The target is a protein from a marine sediment metagenome, annotated as containing a lambda phage tail tube N-terminal domain.

Target sequence: MAVSTATIGLGTLLQRDDGASGWDTITEITNLDGPSGSLDVIDVTHMESADNYREFIAGLLDGGEVSMELQWSPQTANQLLLLTDHQARTNQNWRIVTPAAIGLTWTFSGFVTAYSPASPVDGKNTCSATIKITGKPALA

The binder is a nanobody, numbered sequentially along its chain rather than by an antibody scheme.

Starting sequence: QVQLVESGGGLVQVGGSLRLSCVVSGSVSNILEMGWYRQAPGKRREMVADILNNGYIDYAGSVKGRFTISRDNAKKTSYLQMNNVKPEDTGVYYCRLIDDDDYWGQGTQVTVSS

Backbone model:
Amino acid sequence: MAVSTATIGLGTLLQRDDGASGWDTITEITNLDGPSGSLDVIDVTHMESADNYREFIAGLLDGGEVSMELQWSPQTANQLLLLTDHQARTNQNWRIVTPAAIGLTWTFSGFVTAYSPASPVDGKNTCSATIKITGKPALA
Amino acid sequence: QVQLVESGGGLVQVGGSLRLSCVVSGSVSNILEMGWYRQAPGKRREMVADILNNGYIDYAGSVKGRFTISRDNAKKTSYLQMNNVKPEDTGVYYCRLIDDDDYWGQGTQVTVSS
């Protein structure tokens, strides 16, 4: 009998800057993934590379994306903020707050690049959304 | 349905203390967040303090160390203890609750007099 770390996402919240030095919590999130950062490497291999191996140098870091699934309830004010940011092409400030026992908070800027309501065959109304991170996400 | 009732506002002298209470009535299933915001006349609303169901607590920089937010889950109540108040703390204080929806109270006036 073990409660796996797979339940670690319970109590994790996504928040949007409310313009008042506080945050609006995005409600009804059923899944939250990311930030999914990456590092580019640049191939600098040449004909005289040692031992005929490829050679690389580091390129730019990319903060990646945050992906989410929601139970779609567009009548709630906070879910429509995702659509509002998407349509306005807003570079919005976001925060992912883990439970206090974990004690870590991601803070980042980004654009809602996808907002996709869906009606799956099983009848539940869901929505997927994606935030593309611009600049460096901070973890503290 | 869900109602937020603030109390404890009023007149307080600079350097004094005041305790605001927000009682939640009605059926709430899972309170994700309770918070306090304030608004002075002619100014935009600003966050004062926020407490999340995962234990995280956040304060505006201007009140950190002076104000304390707490919640009593059994009474469905949040509290804002305001110590060492300053004139800039004057405003209407609103209680906020988020469960599936985002609810606001009617507000309570706090006036800091010199």
């Amino acid at each position: 009998m073990a409660v796996s770390t797979a339940t670690i996402g319970l109590g994790t919240l996504l928040q949007r800057d409310d313009g008042a030095s506080g945050w609006d919590t995005i409600t009804e999130i059923t899944n939250l993934d990311g930030p999914s950062g990456s590092l580019d490497v640049i191939d600098v291999t040449h004909m005289e590379s040692a031992d005929n191996y490829r050679e690389f140098i580091a390129g730019l870091l990319d903060g990646g994306e945050v992906s989410m699934e929601l139970q779609w309830s567009p009548q709630t004010a906070n879910q429509l903020l995702l659509l509002t940011d998407h349509q306005a092409r807003t570079n919005q400030n976001w925060r992912i707050v883990t439970p206090a026992a974990i004690g870590l908070t991601w803070t980042f800027s980004g654009f809602v690049t996808a907002y996709s309501p869906a009606s799956p065959v099983d009848g539940k109304n869901t929505c997927s959304a994606t935030i593309k991170i611009t600049g460096k996400p901070a973890l503290a | 349905q869900v109602q937020l009732v603030e109390s404890g506002g009023g007149l307080v002298q600079v350097g004094g203390s005041l305790r605001l209470s927000c009682v939640v009535s009605g059926s709430v299933s899972n309170i994700l967040e309770m918070g306090w915001y304030r608004q002075a006349p002619g100014k935009r609303r600003e966050m004062v303090a926020d407490i999340l169901n995962n234990g995280y607590i956040d304060y505006a920089g201007s009140v950190k160390g002076r104000f304390t937010i707490s919640r009593d889950n059994a009474k469905k109540t949040s509290y804002l203890q305001m110590n060492n108040v300053k004139p800039e703390d004057t405003g209407v204080y609103y209680c906020r609750l988020i469960d599936d929806d985002d609810y606001w109270g009617q507000g309570t006036q706090v006036t800091v007099s010199s």

The site spans strands carrying target L13, Q15, W23 to T25, R95 and V97, loops including D18 to G22, T27, E28, T76 and T98 to A100, and the helical N78. Every structure and binding effect here is predicted by computer, not measured in a laboratory.

Each round makes one swap in the running best, which is replaced only when a variant ranks better.

## Round 1: D50P

What does D50P, in the binder's CDR2, do? The design ranks worse. The aspartate only grazes target Q15, yet the proline variant cannot be placed reliably on the target. So light a contact explains little; proline may instead distort the binder's backbone.

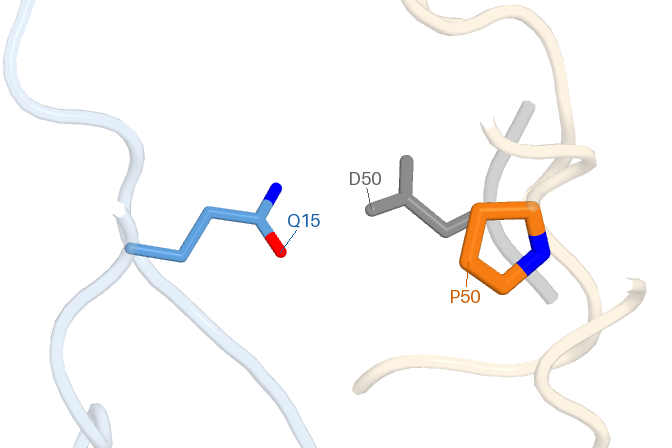
D50P beside target Q15, with the old side chain gray, the new one orange and target residues blue. Each close-up shows one of several predicted models, with close polar atoms joined by dashes; the text goes by what most predictions agree on, which may be fewer bonds.

## Round 2: I98K

How does I98K fare in CDR3? Predicted affinity is lower. The isoleucine brushes target T25, T27 and N78, while lysine leaves the binding geometry uncertain. A long, charged side chain may be hard to accommodate where a compact, nonpolar one sits.

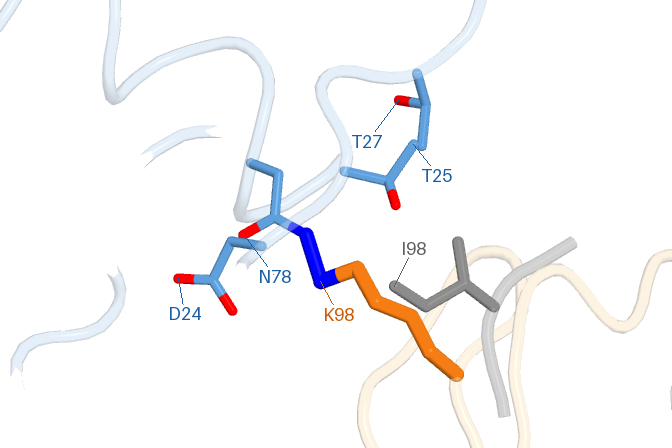
I98K with target D24, T25, T27 and N78.

## Round 3: L52F

What follows when L52F brings an aromatic ring into CDR2? A large predicted loss. The leucine rests against target L13 and V97, a hydrophobic patch, and phenylalanine yields no dependable model of the complex. Both are nonpolar, so the likely problem is the ring's size and shape.

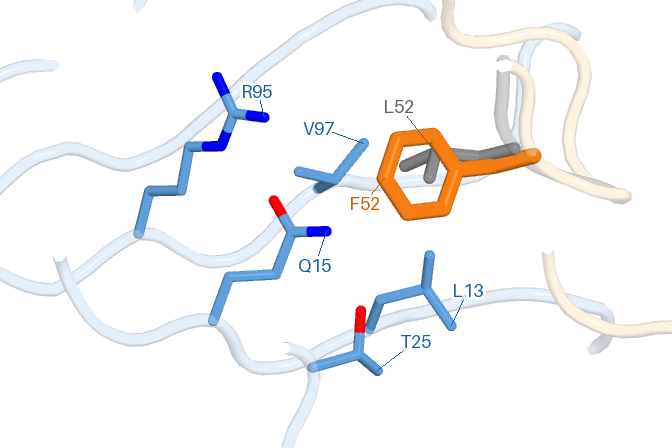
L52F with target L13, Q15, T25, R95 and V97.

## Round 4: N54L

Where does N54L, also in CDR2, rank? Far worse than the running best. The asparagine hydrogen-bonds to the target's backbone at G11, V97 and T98, lies against P99, and makes a main-chain bond with A100. The leucine variant finds no convincing placement. Leucine is similar in size but cannot hydrogen-bond through its side chain, which probably matters beside exposed backbone.

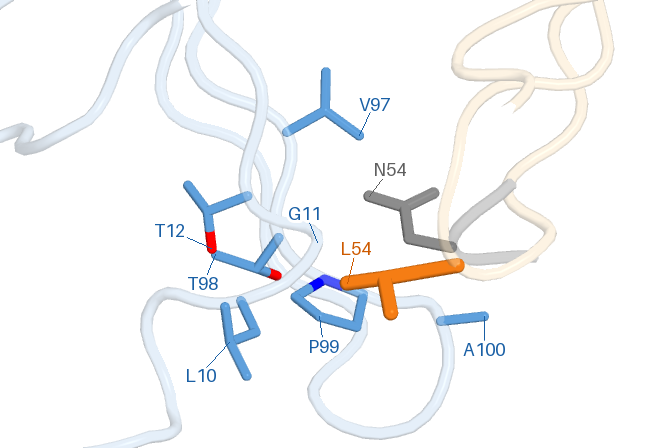
N54L laid onto the earlier pose, with target G11 and V97 to A100.

## Round 5: D101E

Does lengthening a CDR3 acid with D101E matter? Predicted affinity is about the same, so the swap is not kept. Either side chain merely skims target T76, and the extra length finds no new partner.

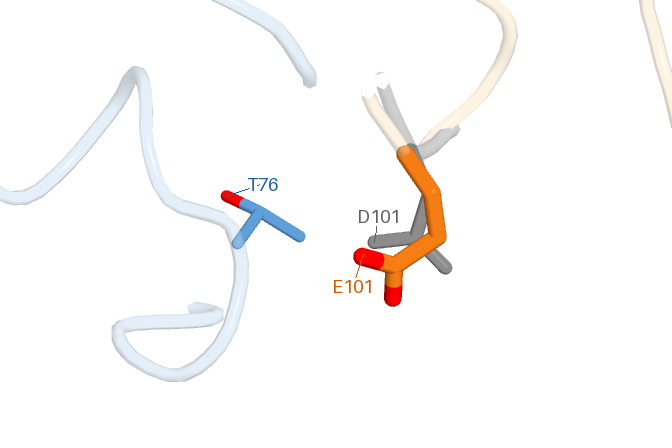
D101E beside target T76.

## Round 6: G55Q

What comes of adding a side chain to CDR2 with G55Q? The variant ranks far worse. The glycine is only just in touch with target A100, and with glutamine the model settles on no clear arrangement. That contact does not explain the loss, but glycine allows backbone angles that other residues resist, and this turn may need them.

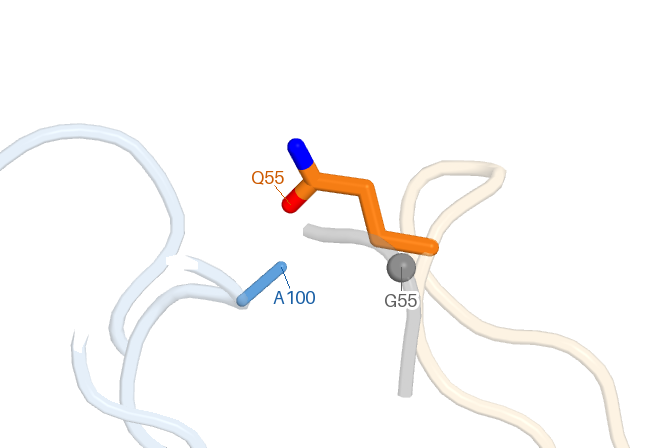
G55Q beside target A100.

## Round 7: N54W

How does CDR2 respond to N54W? Predicted affinity is much lower. The asparagine's bonds to the target backbone around G11 and V97 to A100 give way to a complex that cannot be modelled with confidence. Together with N54L, this suggests that the spot suits a small polar side chain better than a hydrophobic one.

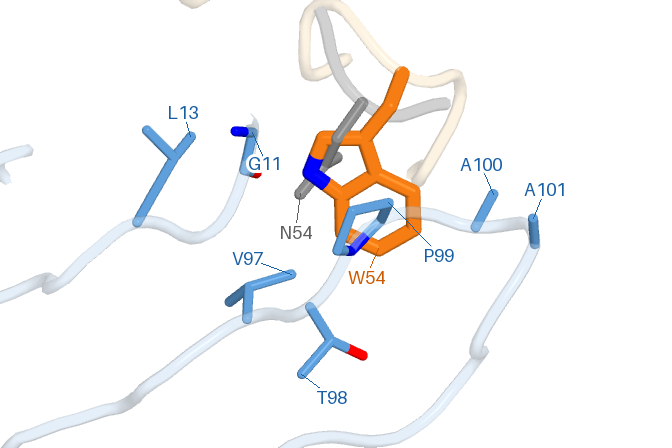
N54W laid onto the earlier pose, with target G11, L13 and V97 to A101.

## Round 8: D100R

What does reversing a CDR3 charge with D100R bring? A predicted gain, and a new running best. The aspartate presses against target E28, one negative charge beside another. Arginine forms a salt bridge with E28, packs against it and target T76, and adds a backbone hydrogen bond with target T27. Turning repulsion into attraction is the likely cause.

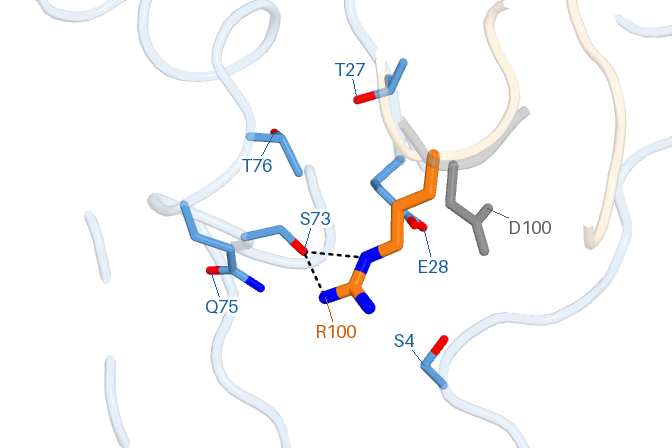
D100R with target T27, E28, S73 and T76.

## Round 9: E33S

What is the effect of shortening a CDR1 side chain with E33S? The design ranks far worse. The glutamate hydrogen-bonds to target T25, whereas the serine variant has no trustworthy placement. Serine can form hydrogen bonds too, but is probably too short to reach across.

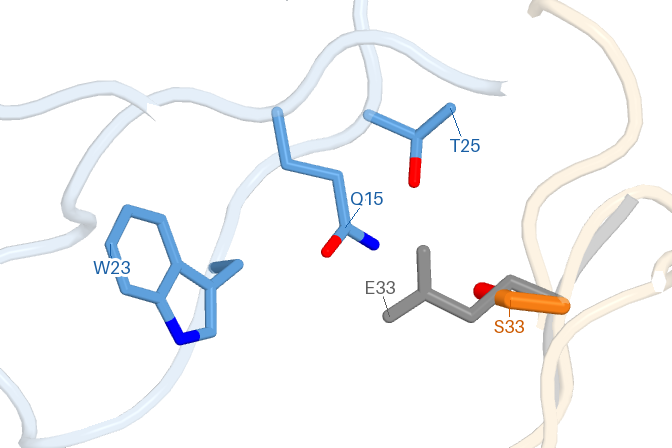
E33S laid onto the earlier pose, with target Q15, W23 and T25.

## Round 10: R96F

How does R96F turn out in CDR3? It gives a large predicted loss. The arginine forms salt bridges with target D18 and D24 and a hydrogen bond to the backbone of target W23. With phenylalanine, how the binder sits becomes unclear. The ring offers neither charge nor hydrogen-bond donors, which this acidic patch appears to need.

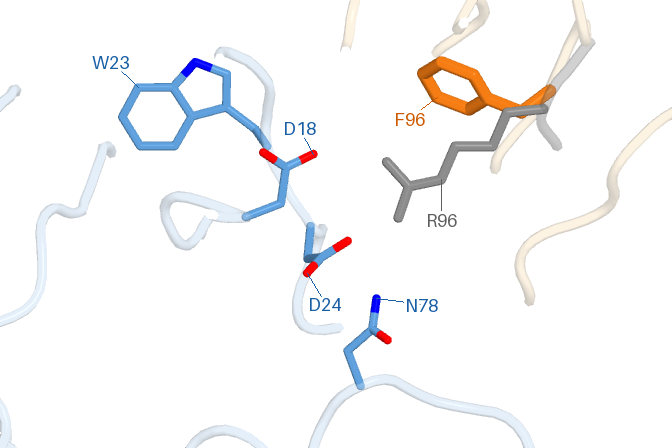
R96F with target D18, W23, D24 and N78.

## Round 11: Y56L

What happens when Y56L removes a ring from CDR2? The design ranks better and becomes the running best, keeping D100R. Tyrosine and leucine both lean on target V97, so the change shows up nearby. Binder L32 now packs against target L13. Binder N54 gains packing on target A100 but gives up its backbone bonds with G11, V97 and A100.

The smaller side chain may let the loops settle differently, though the contacts leave the cause open. Evidently not every bond made by N54 is indispensable.

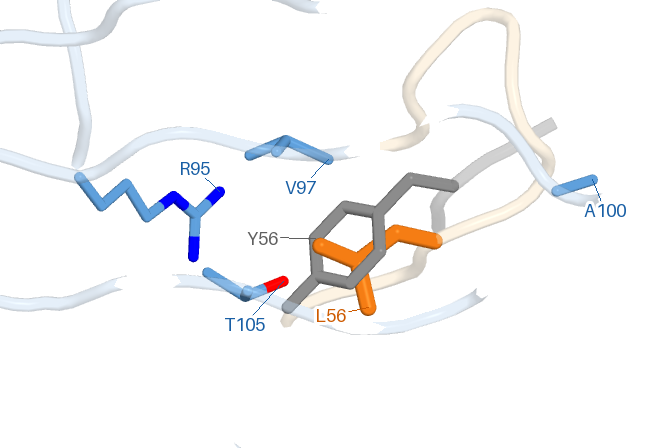
Y56L with target R95, V97, A100 and T105.

## Round 12: E33Q

What does E33Q, an acid-to-amide swap in CDR1, do? Predicted affinity is higher, and the swap joins D100R and Y56L in the running best. By now the glutamate hydrogen-bonds to target Q15 and T25. Glutamine keeps those bonds and adds another to the backbone of target W23, while binder R100 gains one to target S73.

Unlike serine, glutamine preserves the reach of glutamate. It can also donate hydrogen bonds and brings no negative charge to an acidic surface, either of which could explain the gain.

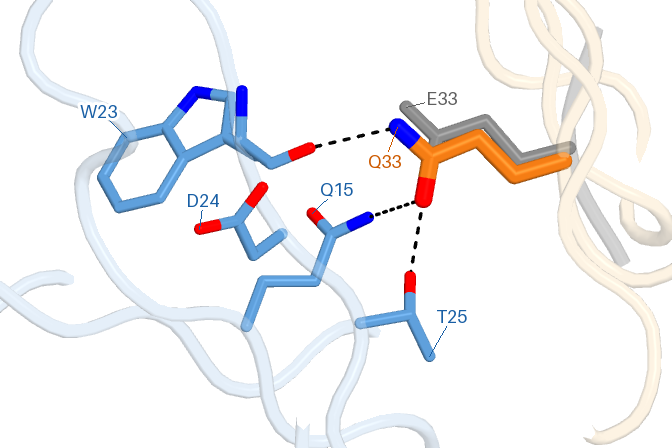
E33Q with target Q15, W23, D24 and T25.

## Round 13: D102L

Where does removing a CDR3 charge with D102L leave the design? It ranks worse. The aspartate lies near the like-charged target D24 but hydrogen-bonds to target N78; leucine hardly meets either. Binder R96 also loses its salt bridge with target D18, and binder L32 and N54 lose their packing on target L13 and A100.

New contacts, from binder Q33 to the target's T25 backbone and from binder N54 to target G11, apparently do not compensate. Removing a repulsion can cost more than it saves when the same residue makes a useful bond.

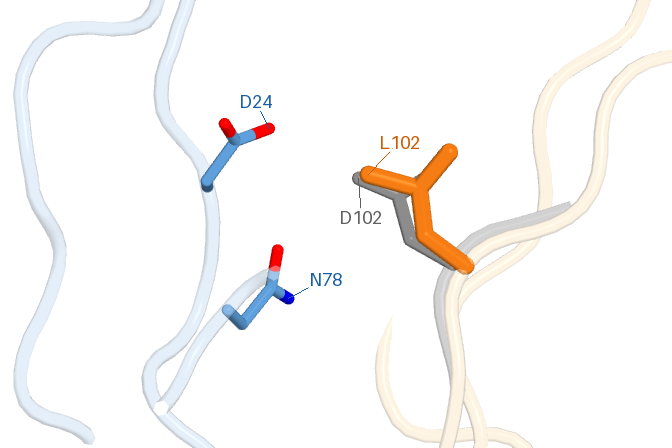
D102L with target D24 and N78.

## Round 14: D101T

What about D101T in CDR3? There is no clear predicted gain or loss, and the running best stands. The aspartate now hydrogen-bonds to target T76. Threonine drops that bond and only brushes target A77, while binder R100 gains a main-chain bond with A77. These changes may offset each other.

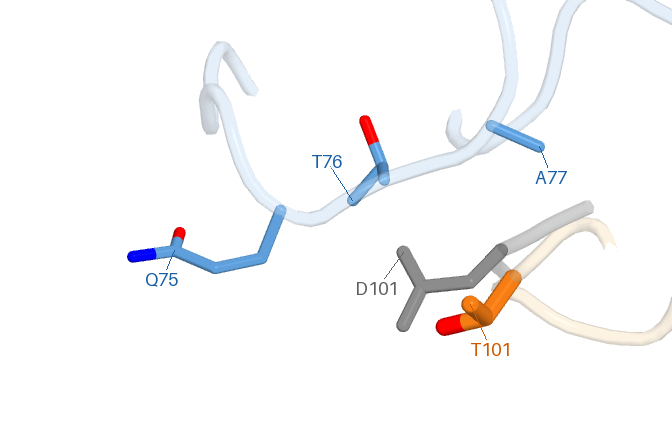
D101T with target Q75, T76 and A77.

## Round 15: N53I

How does N53I, a hydrophobic swap in CDR2, compare? It ranks about level and is not carried forward. Asparagine and isoleucine both sit at the fringe of target L13, probably too far off for a nonpolar side chain to add useful packing.

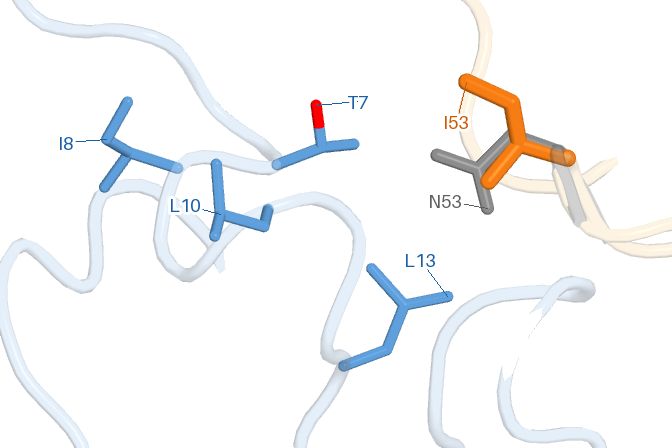
N53I with target T7, I8, L10 and L13.

## Round 16: D101N

What does neutralizing a CDR3 acid with D101N change? Predicted affinity holds about steady, so the aspartate stays. Its hydrogen bond to target T76 fades to a light touch with asparagine, and binder R100 loses its bond to target S73. Neither bond seems to count for much.

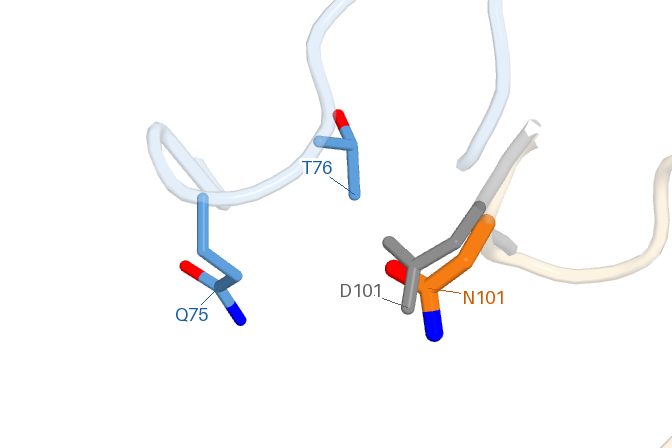
D101N with target Q75 and T76.

## Round 17: D99N

And how does D99N fare in the same loop? The ranking is essentially unchanged, and the swap is left behind. Aspartate and asparagine alike make only glancing contact with target T27, so the charge has little to act on.

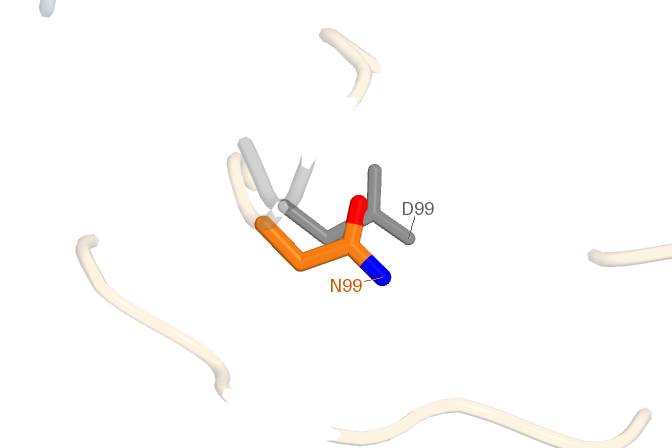
D99N, with no target residue close enough to be drawn.

## What the target wants

The best design overall carries E33Q, Y56L and D100R, ranks far better than the start, and has a confidently predicted interface.

Final sequence: QVQLVESGGGLVQVGGSLRLSCVVSGSVSNILQMGWYRQAPGKRREMVADILNNGLIDYAGSVKGRFTISRDNAKKTSYLQMNNVKPEDTGVYYCRLIDRDDYWGQGTQVTVSS

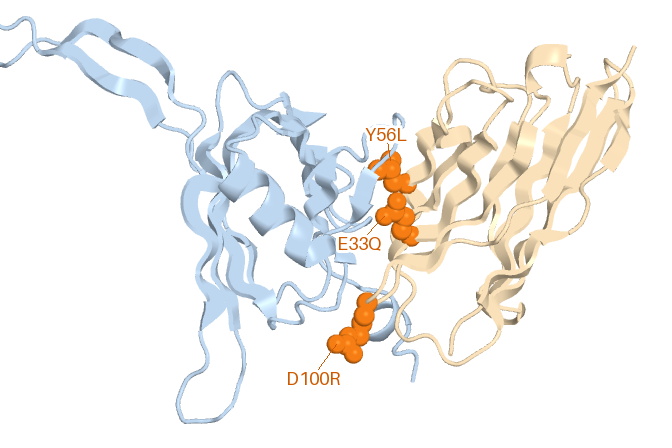
The final complex, with the target pale blue, the binder pale orange and the changed side chains as orange spheres.

The predictions favor positive charge opposite the target's acids: binder R96 against D18 and D24, and binder R100 against E28. Over the target's hydrophobic L13 and V97, they favor leucine rather than an aromatic ring at binder positions 52 and 56. They also favor well-sized polar groups: binder Q33 reaching target Q15, W23 and T25, binder N54 beside the target's T98 backbone, and binder D102 bonding to target N78.

Binder L32, Y37, M47 and D58 contact target L13, D18, A20 to G22 and R95 respectively, but remain untested. Binder positions 53, 99 and 101 tolerate the swaps tried without a predicted gain.

The predictions argue against proline at binder position 50, lysine at 98, glutamine in place of G55, a short side chain at 33, and hydrophobic replacements at 54, 96 or 102.